Side-chain variants of a minibinder against Chlamydia trachomatis ribosomal protein uS17

The starting design is a 94-residue minibinder modelled against the strands of small ribosomal subunit protein uS17 from Chlamydia trachomatis serovar L2. All structures and binding outcomes described here come from computation, and none has been measured.

Target sequence: MASDVRGRRKTKIGVVVSSKMEKTVVVRVERVYSHPQYAKVVRDSSKYYAHNELDVKEGDTVRIQETRPLSKTKRWRVVGRVN

Starting design: GEVIYPAALYIVFDKNGKIARWEFEYKGPELYIQIAIVLNDDGTVTITITDDDKEITVTADPDDADENGRKTVRIILNDKNVDLIIIFEKEHHH

Here is the predicted structure of the unmutated complex.
Amino acid sequence: MASDVRGRRKTKIGVVVSSKMEKTVVVRVERVYSHPQYAKVVRDSSKYYAHNELDVKEGDTVRIQETRPLSKTKRWRVVGRVN
Amino acid sequence: GEVIYPAALYIVFDKNGKIARWEFEYKGPELYIQIAIVLNDDGTVTITITDDDKEITVTADPDDADENGRKTVRIILNDKNVDLIIIFEKEHHH
Repeated sequence: MASDVRGRRKTKIGVVVSSKMEKTVVVRVERVYSHPQYAKVVRDSSKYYAHNELDVKEGDTVRIQETRPLSKTKRWRVVGRVN
Repeated sequence: GEVIYPAALYIVFDKNGKIARWEFEYKGPELYIQIAIVLNDDGTVTITITDDDKEITVTADPDDADENGRKTVRIILNDKNVDLIIIFEKEHHH
């Protein structure tokens, strides 16, 4: 059996839609679900506030990782640029 | 051999050359993925897909797609072999 457990923190990919706040970016994550009983996929979009120490701008694709709460709304941090 | 599942990603541009929408079609077992699509300054499109374990990034130039406006990529999503066809279209406006 191969273990595929890769740490407990969740990661997401998304596009930076706002970088106007100090050390914070807003990231839009788009997900797609497919169910065997439907011909059509379902998609879902969510915005996340992420702490950012990297040189990223609006339009960049970034990877964000779940972290301990940094503020009331900020539970994510940017861990890298994907594109 | 391995089963290969077909998928299509349609990327639709508006009259201003911006991405108006995208649609994803897939025939196969249950799939759960995240998709990020970015129009770059040079007119290419970068598509990033992850299934929480693996991440695939493809950059395609709509002007360099095949004669039918397509680019085909073999990828692995949720441990499935997928033939992903990326299709660039223009939205019909008048």

The binder's third strand and the loop leading into it pair with a target strand: binder L31, I33 and I35 form backbone hydrogen bonds with target S34, V32 and E30, respectively. Binder I33 and I35 also rest against target V32. From the second strand, binder W22 lies across target E30, V32 and R43 and has a backbone hydrogen bond to that arginine, while binder F24 meets target V32 and V41. Binder Y26, in the following loop, touches target S34.

Elsewhere on the third strand, binder Y32 contacts target R31 and Y33, binder Q34 contacts target V29 and R31, and binder V38 reaches target T61. Binder A36 and T48 lie against target I13, and binder E55 forms a salt bridge with target R63. Each trial is made on, and compared with, the best design so far, called the template. Mutations always refer to the binder.

Trial 1 makes W22I in the second strand and scores far below the template. The tryptophan spans target E30, V32 and R43, whereas the isoleucine variant cannot be placed on the target with confidence. A short, branched side chain probably cannot replace the broad indole ring, which can cover a valine and the aliphatic parts of charged residues at once. W22 stays.

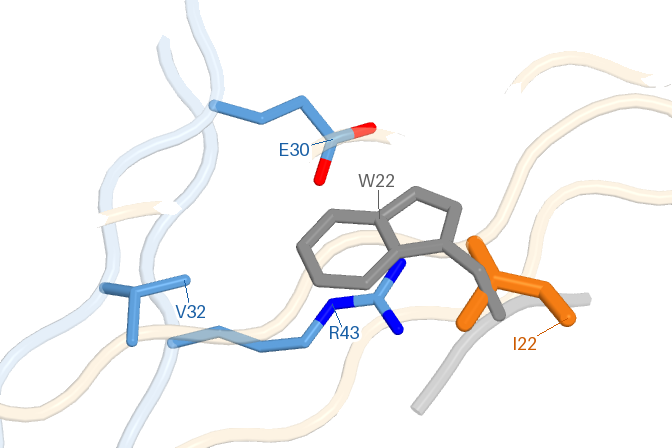
W22I laid onto the earlier design's pose near target E30, V32 and R43, with the old side chain gray, the new one orange and target residues blue. Here and below, any dashes link polar atoms that lie close in one sampled model; a bond that most other predictions lack is treated as absent in the text.

In trial 2, the loop mutation E30D is computed to be favorable. Both the glutamate and the aspartate only graze target S34 and P36, and binder F24 loses its contact with target V41. The mutation keeps the charge and removes a methylene group, but the contacts do not explain the gain. D30 enters the template.

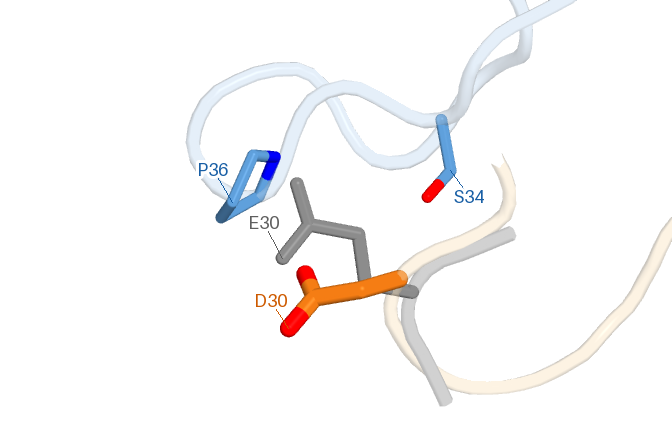
Binder mutation E30D beside target S34 and P36.

Trial 3 introduces Y32D in the third strand and is predicted to be advantageous. In the template, the tyrosine lies against target Y33. The aspartate keeps that contact and adds a salt bridge with target R31, which suggests that a small acid complements this arginine better than an aromatic ring does. The template now carries D30 and D32.

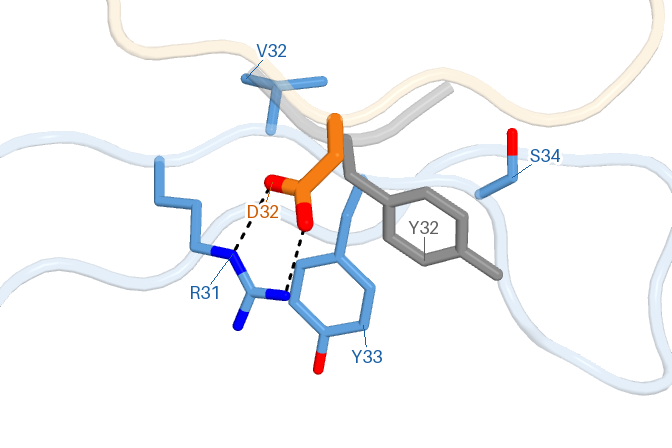
Y32D with target R31, V32, Y33 and S34.

Trial 4 lengthens that acid with D32E, and the variant scores below the template. The glutamate still forms the salt bridge with target R31, and it rests against both that residue and target Y33. Elsewhere, binder I33 loses its packing with target V32, and binder Q34 loses a hydrogen bond to the backbone of target I13. Binder D52 gains a backbone hydrogen bond with target T11 and a salt bridge with target K12. Charge alone thus seems insufficient, and the longer side chain may shift the neighboring strand contacts. D32 is retained.

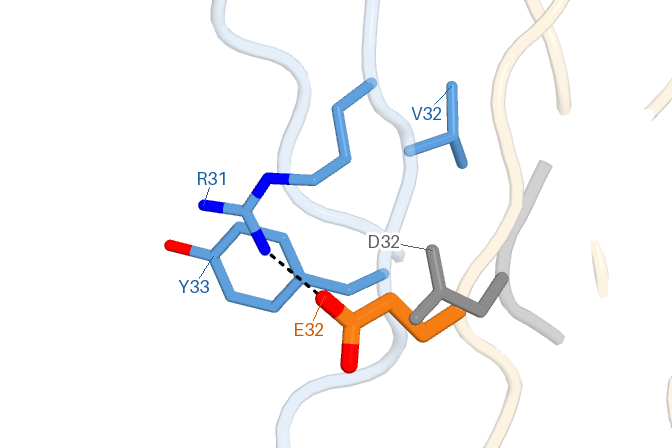
D32E alongside target R31, V32 and Y33.

Trial 5 applies W22I to the template that now holds both aspartates, and it is again predicted to be severely damaging. With the tryptophan gone from target E30, V32 and R43, no reliable binding arrangement emerges. The gains at binder positions 30 and 32 apparently cannot make up for the missing ring, and the mutation is dropped.

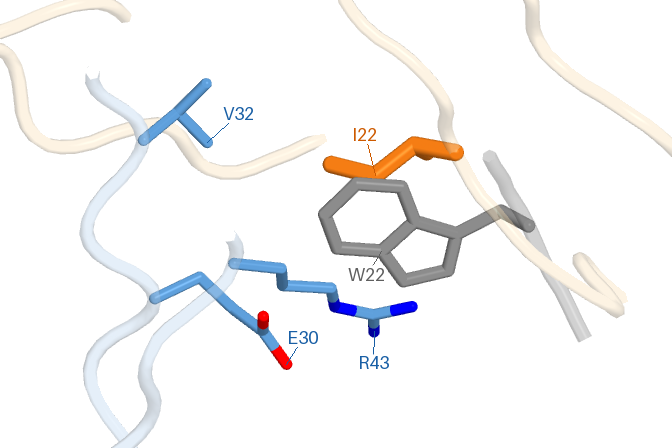
W22I with target E30, V32 and R43.

In trial 6, I35N in the third strand is computed to be strongly unfavorable. The isoleucine pairs through its backbone with target E30 and sets its side chain against target V32, while the asparagine variant has no dependable placement. Asparagine could in principle make the same backbone bond, so the likely causes are the loss of a nonpolar side chain and asparagine's weaker preference for strands. The template keeps I35.

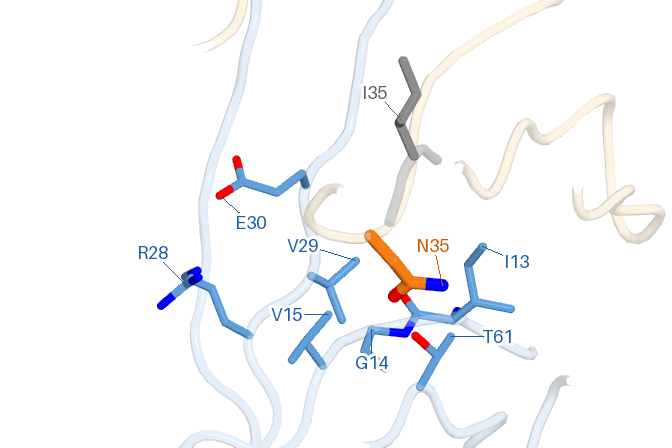
I35N laid onto the earlier design's pose, with target I13, G14, V15, R28, V29, E30 and T61.

Trial 7 places L31Q in the loop just before the third strand and scores far below the template. The leucine is hydrogen bonded through its backbone to target S34, and with glutamine the binder's position becomes uncertain. Those backbone bonds do not in themselves explain a need for leucine. Its nonpolar side chain may help hold the loop in a shape that allows the pairing. L31 remains.

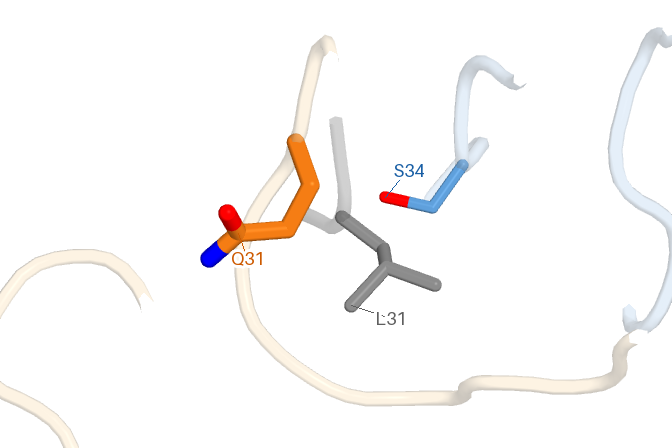
L31Q next to target S34.

Trial 8, D32S, is computed to be unfavorable. The aspartate's salt bridge with target R31 and packing with target Y33 give way to glancing contacts between the serine and target R31, V32 and Y33. Binder Q34 also loses its contact with target K12 and its hydrogen bond to the backbone of target I13. In exchange, binder V38 reaches target N83, and binder D52 touches target K10 and pairs with the backbone of target T11. Taken with the tyrosine and glutamate variants, this suggests that binder position 32 benefits from negative charge and short reach together. The aspartate stays.

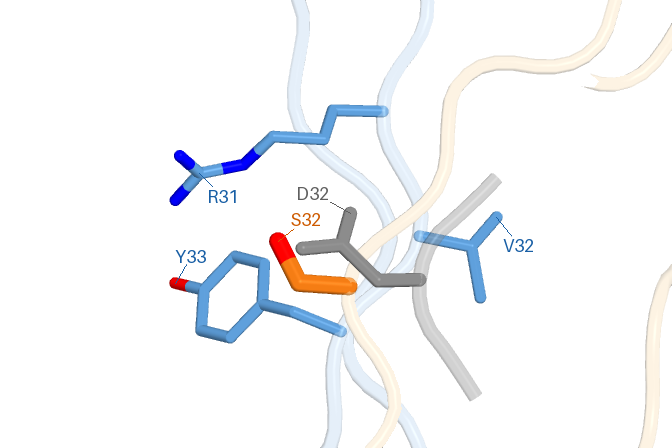
D32S facing target R31, V32 and Y33.

In trial 9, E55P in the fifth strand scores about level with the template. The glutamate forms a salt bridge with target R63 and touches target V82. Proline lies against both without a charge, and binder D53 gains a backbone hydrogen bond to target R63. Either the salt bridge contributes little or the new contacts offset its loss. The mutation is not carried forward.

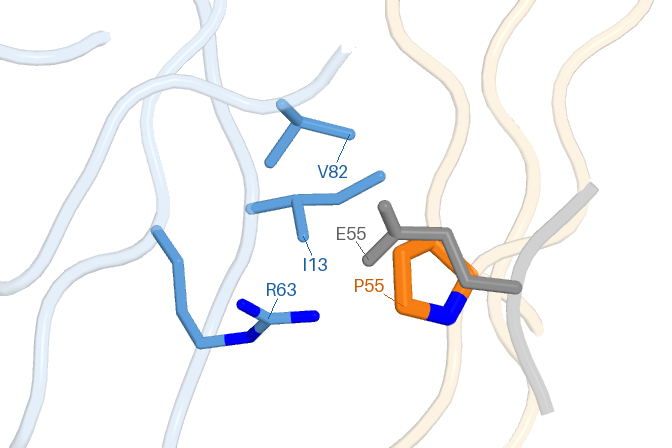
E55P with target I13, R63 and V82.

Trial 10 makes T57L, farther along the fifth strand, and is predicted to be tolerated, with no clear gain. The threonine only brushes target V82, and the leucine finds no lasting target contact. Extra nonpolar surface presumably offers little where it has no partner. The template is unchanged.

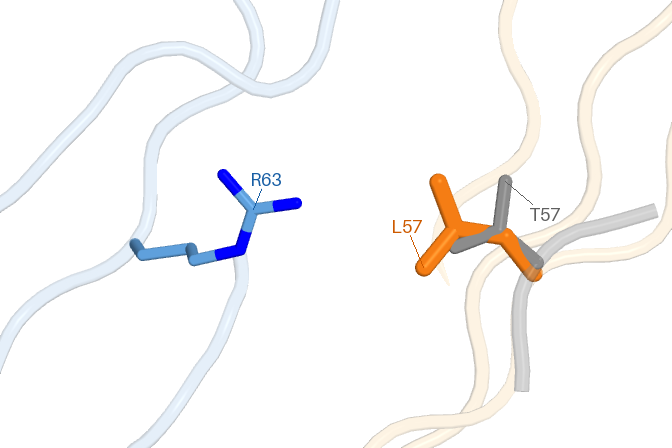
T57L near target R63, with the old binder laid onto the new pose.

Trial 11 adds a hydroxyl in the second strand through F24Y and is computed to be about neutral. Either ring rests on target V32. Binder L31 picks up contacts with target V32, Y33 and V41, while binder Y26 loses its contact with target V41. The shared aromatic ring seems to serve equally well with or without the hydroxyl, and F24 is kept.

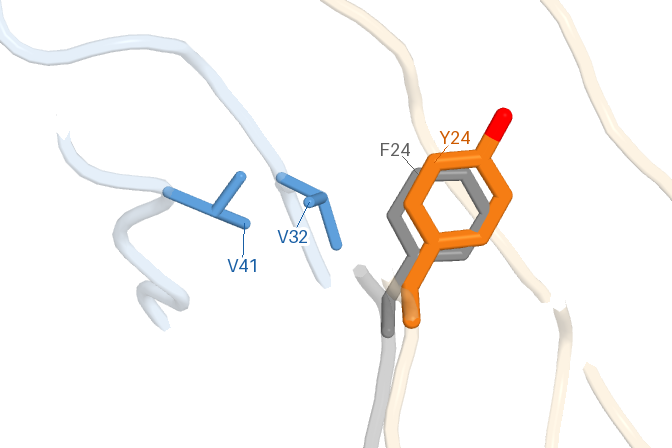
F24Y beside target V32 and V41.

Trial 12 combines W22I with F24L and is predicted to be highly damaging. Both aromatic rings lie against target V32 in the template, and the variant with two aliphatic replacements yields no trustworthy complex. Because W22I alone has a similar outcome, the effect of F24L cannot be separated. Neither mutation is kept.

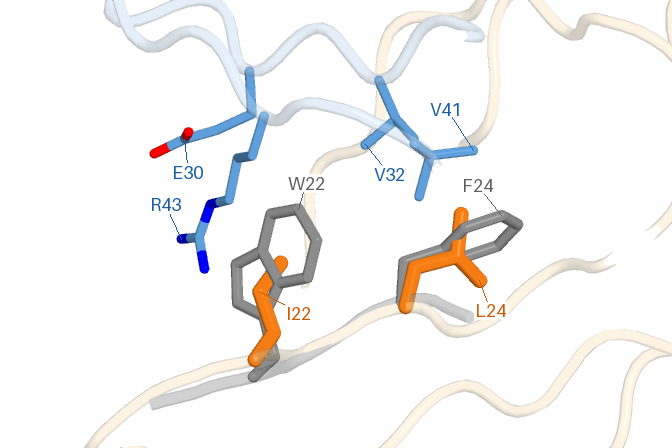
W22I and F24L laid onto the earlier design's pose, with target E30, V32, V41 and R43.

In trial 13, the loop mutation P62I scores about the same as the template. Neither proline nor isoleucine makes a persistent contact with the target, so this position probably has little bearing on the interface. The template retains P62.

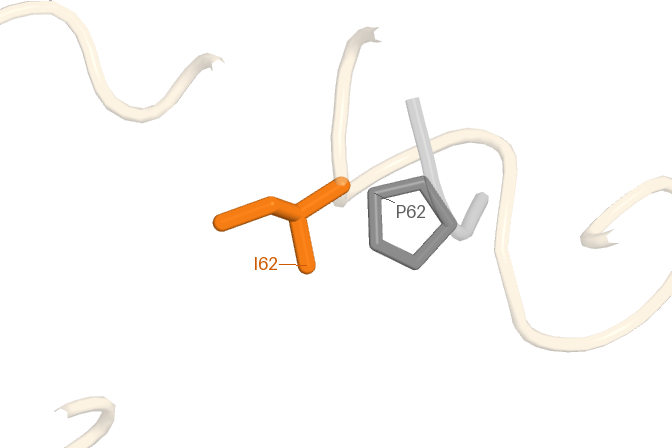
P62I, with no target residue close enough to be drawn.

Trial 14 pairs A8N in the first strand with W22V, and the result is computed to be strongly unfavorable. Binder A8 has no stable target contact, whereas binder W22 covers target E30, V32 and R43. The variant cannot be positioned reliably. Valine is short and branched like isoleucine, making loss of the tryptophan the likelier cause, although an effect of A8N on the binder's fold cannot be excluded. Both mutations are set aside.

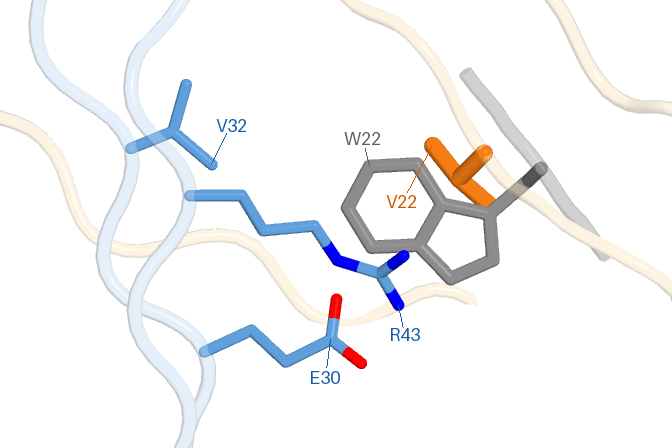
W22V with target E30, V32 and R43.

Trial 15 joins W22V to T44S in the fourth strand and scores far below the template. Binder T44 does not consistently touch the target, and once more no convincing complex replaces the one in which tryptophan covers target E30, V32 and R43. Neither mutation is tested alone, but every variant lacking W22 behaves this way, which points to the ring as the common factor. The template stays as it is.

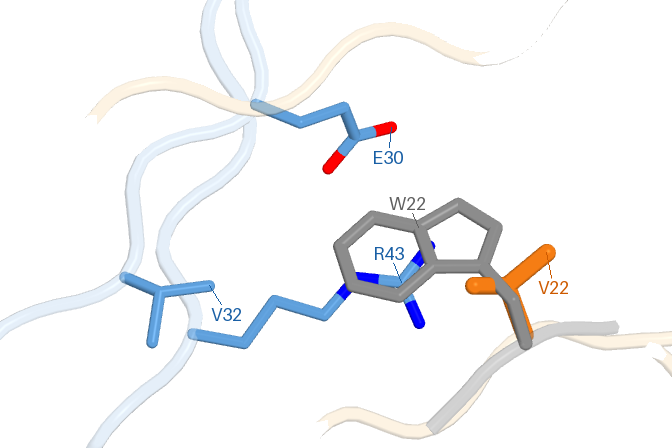
W22V laid onto the earlier design's pose, beside target E30, V32 and R43.

Trial 16 introduces T50L in the fourth strand and E55L in the fifth, and the pair is predicted to be advantageous. Binder T50 contacts target I13, and the leucine replacing it extends to target K12 as well. Binder L55 gives up the salt bridge with target R63 but still lies against target V82. Leucines plausibly suit the nonpolar surface offered by target I13, V82 and the aliphatic stem of K12, though neither mutation can be credited separately. Both enter the template.

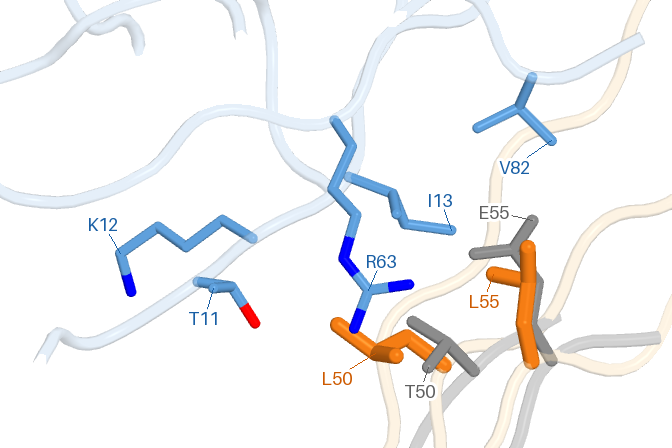
T50L and E55L with target T11, K12, I13, R63 and V82.

The best design of the series carries E30D, Y32D, T50L and E55L. It scores far above the starting design, and its interface is predicted with confidence.

Final design: GEVIYPAALYIVFDKNGKIARWEFEYKGPDLDIQIAIVLNDDGTVTITILDDDKLITVTADPDDADENGRKTVRIILNDKNVDLIIIFEKEHHH

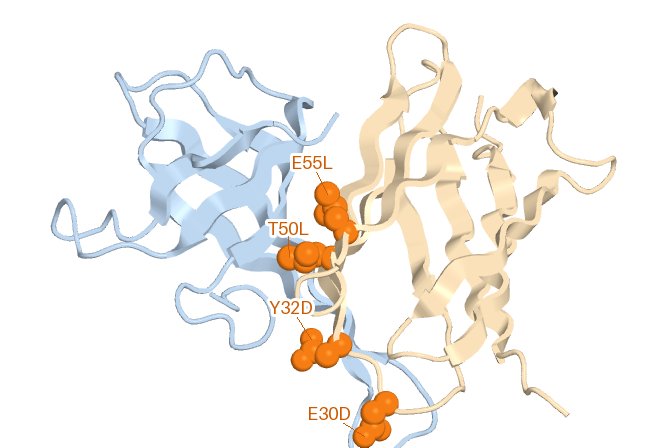
The whole final complex, with the target pale blue, the binder pale orange and the side chains that differ from the start shown as orange spheres.

Against this target, the predictions favor a binder that pairs its backbone with target E30, V32 and S34 and covers target V32 with nonpolar side chains. Binder L31, I33 and I35 supply the pairing, with leucine preferred over glutamine at position 31 and isoleucine over asparagine at position 35. Binder position 22 calls for tryptophan across target E30, V32 and R43, while position 24 accepts phenylalanine or tyrosine. Opposite target R31, aspartate at binder position 32 is favored over tyrosine, glutamate and serine. Aspartate is also preferred to glutamate at binder position 30, for reasons the contacts leave open. Leucines at binder positions 50 and 55 are favored as a pair against target K12, I13 and V82, even without the salt bridge to target R63.

The changes to avoid, according to the predictions, are above all a small branched residue in place of binder W22 and the polar amides tried at binder positions 31 and 35. Lengthening or neutralizing binder D32 carries a smaller but clear predicted cost, and the nonpolar replacements tried at binder positions 57 and 62, which find no steady partner on the target, bring no expected benefit.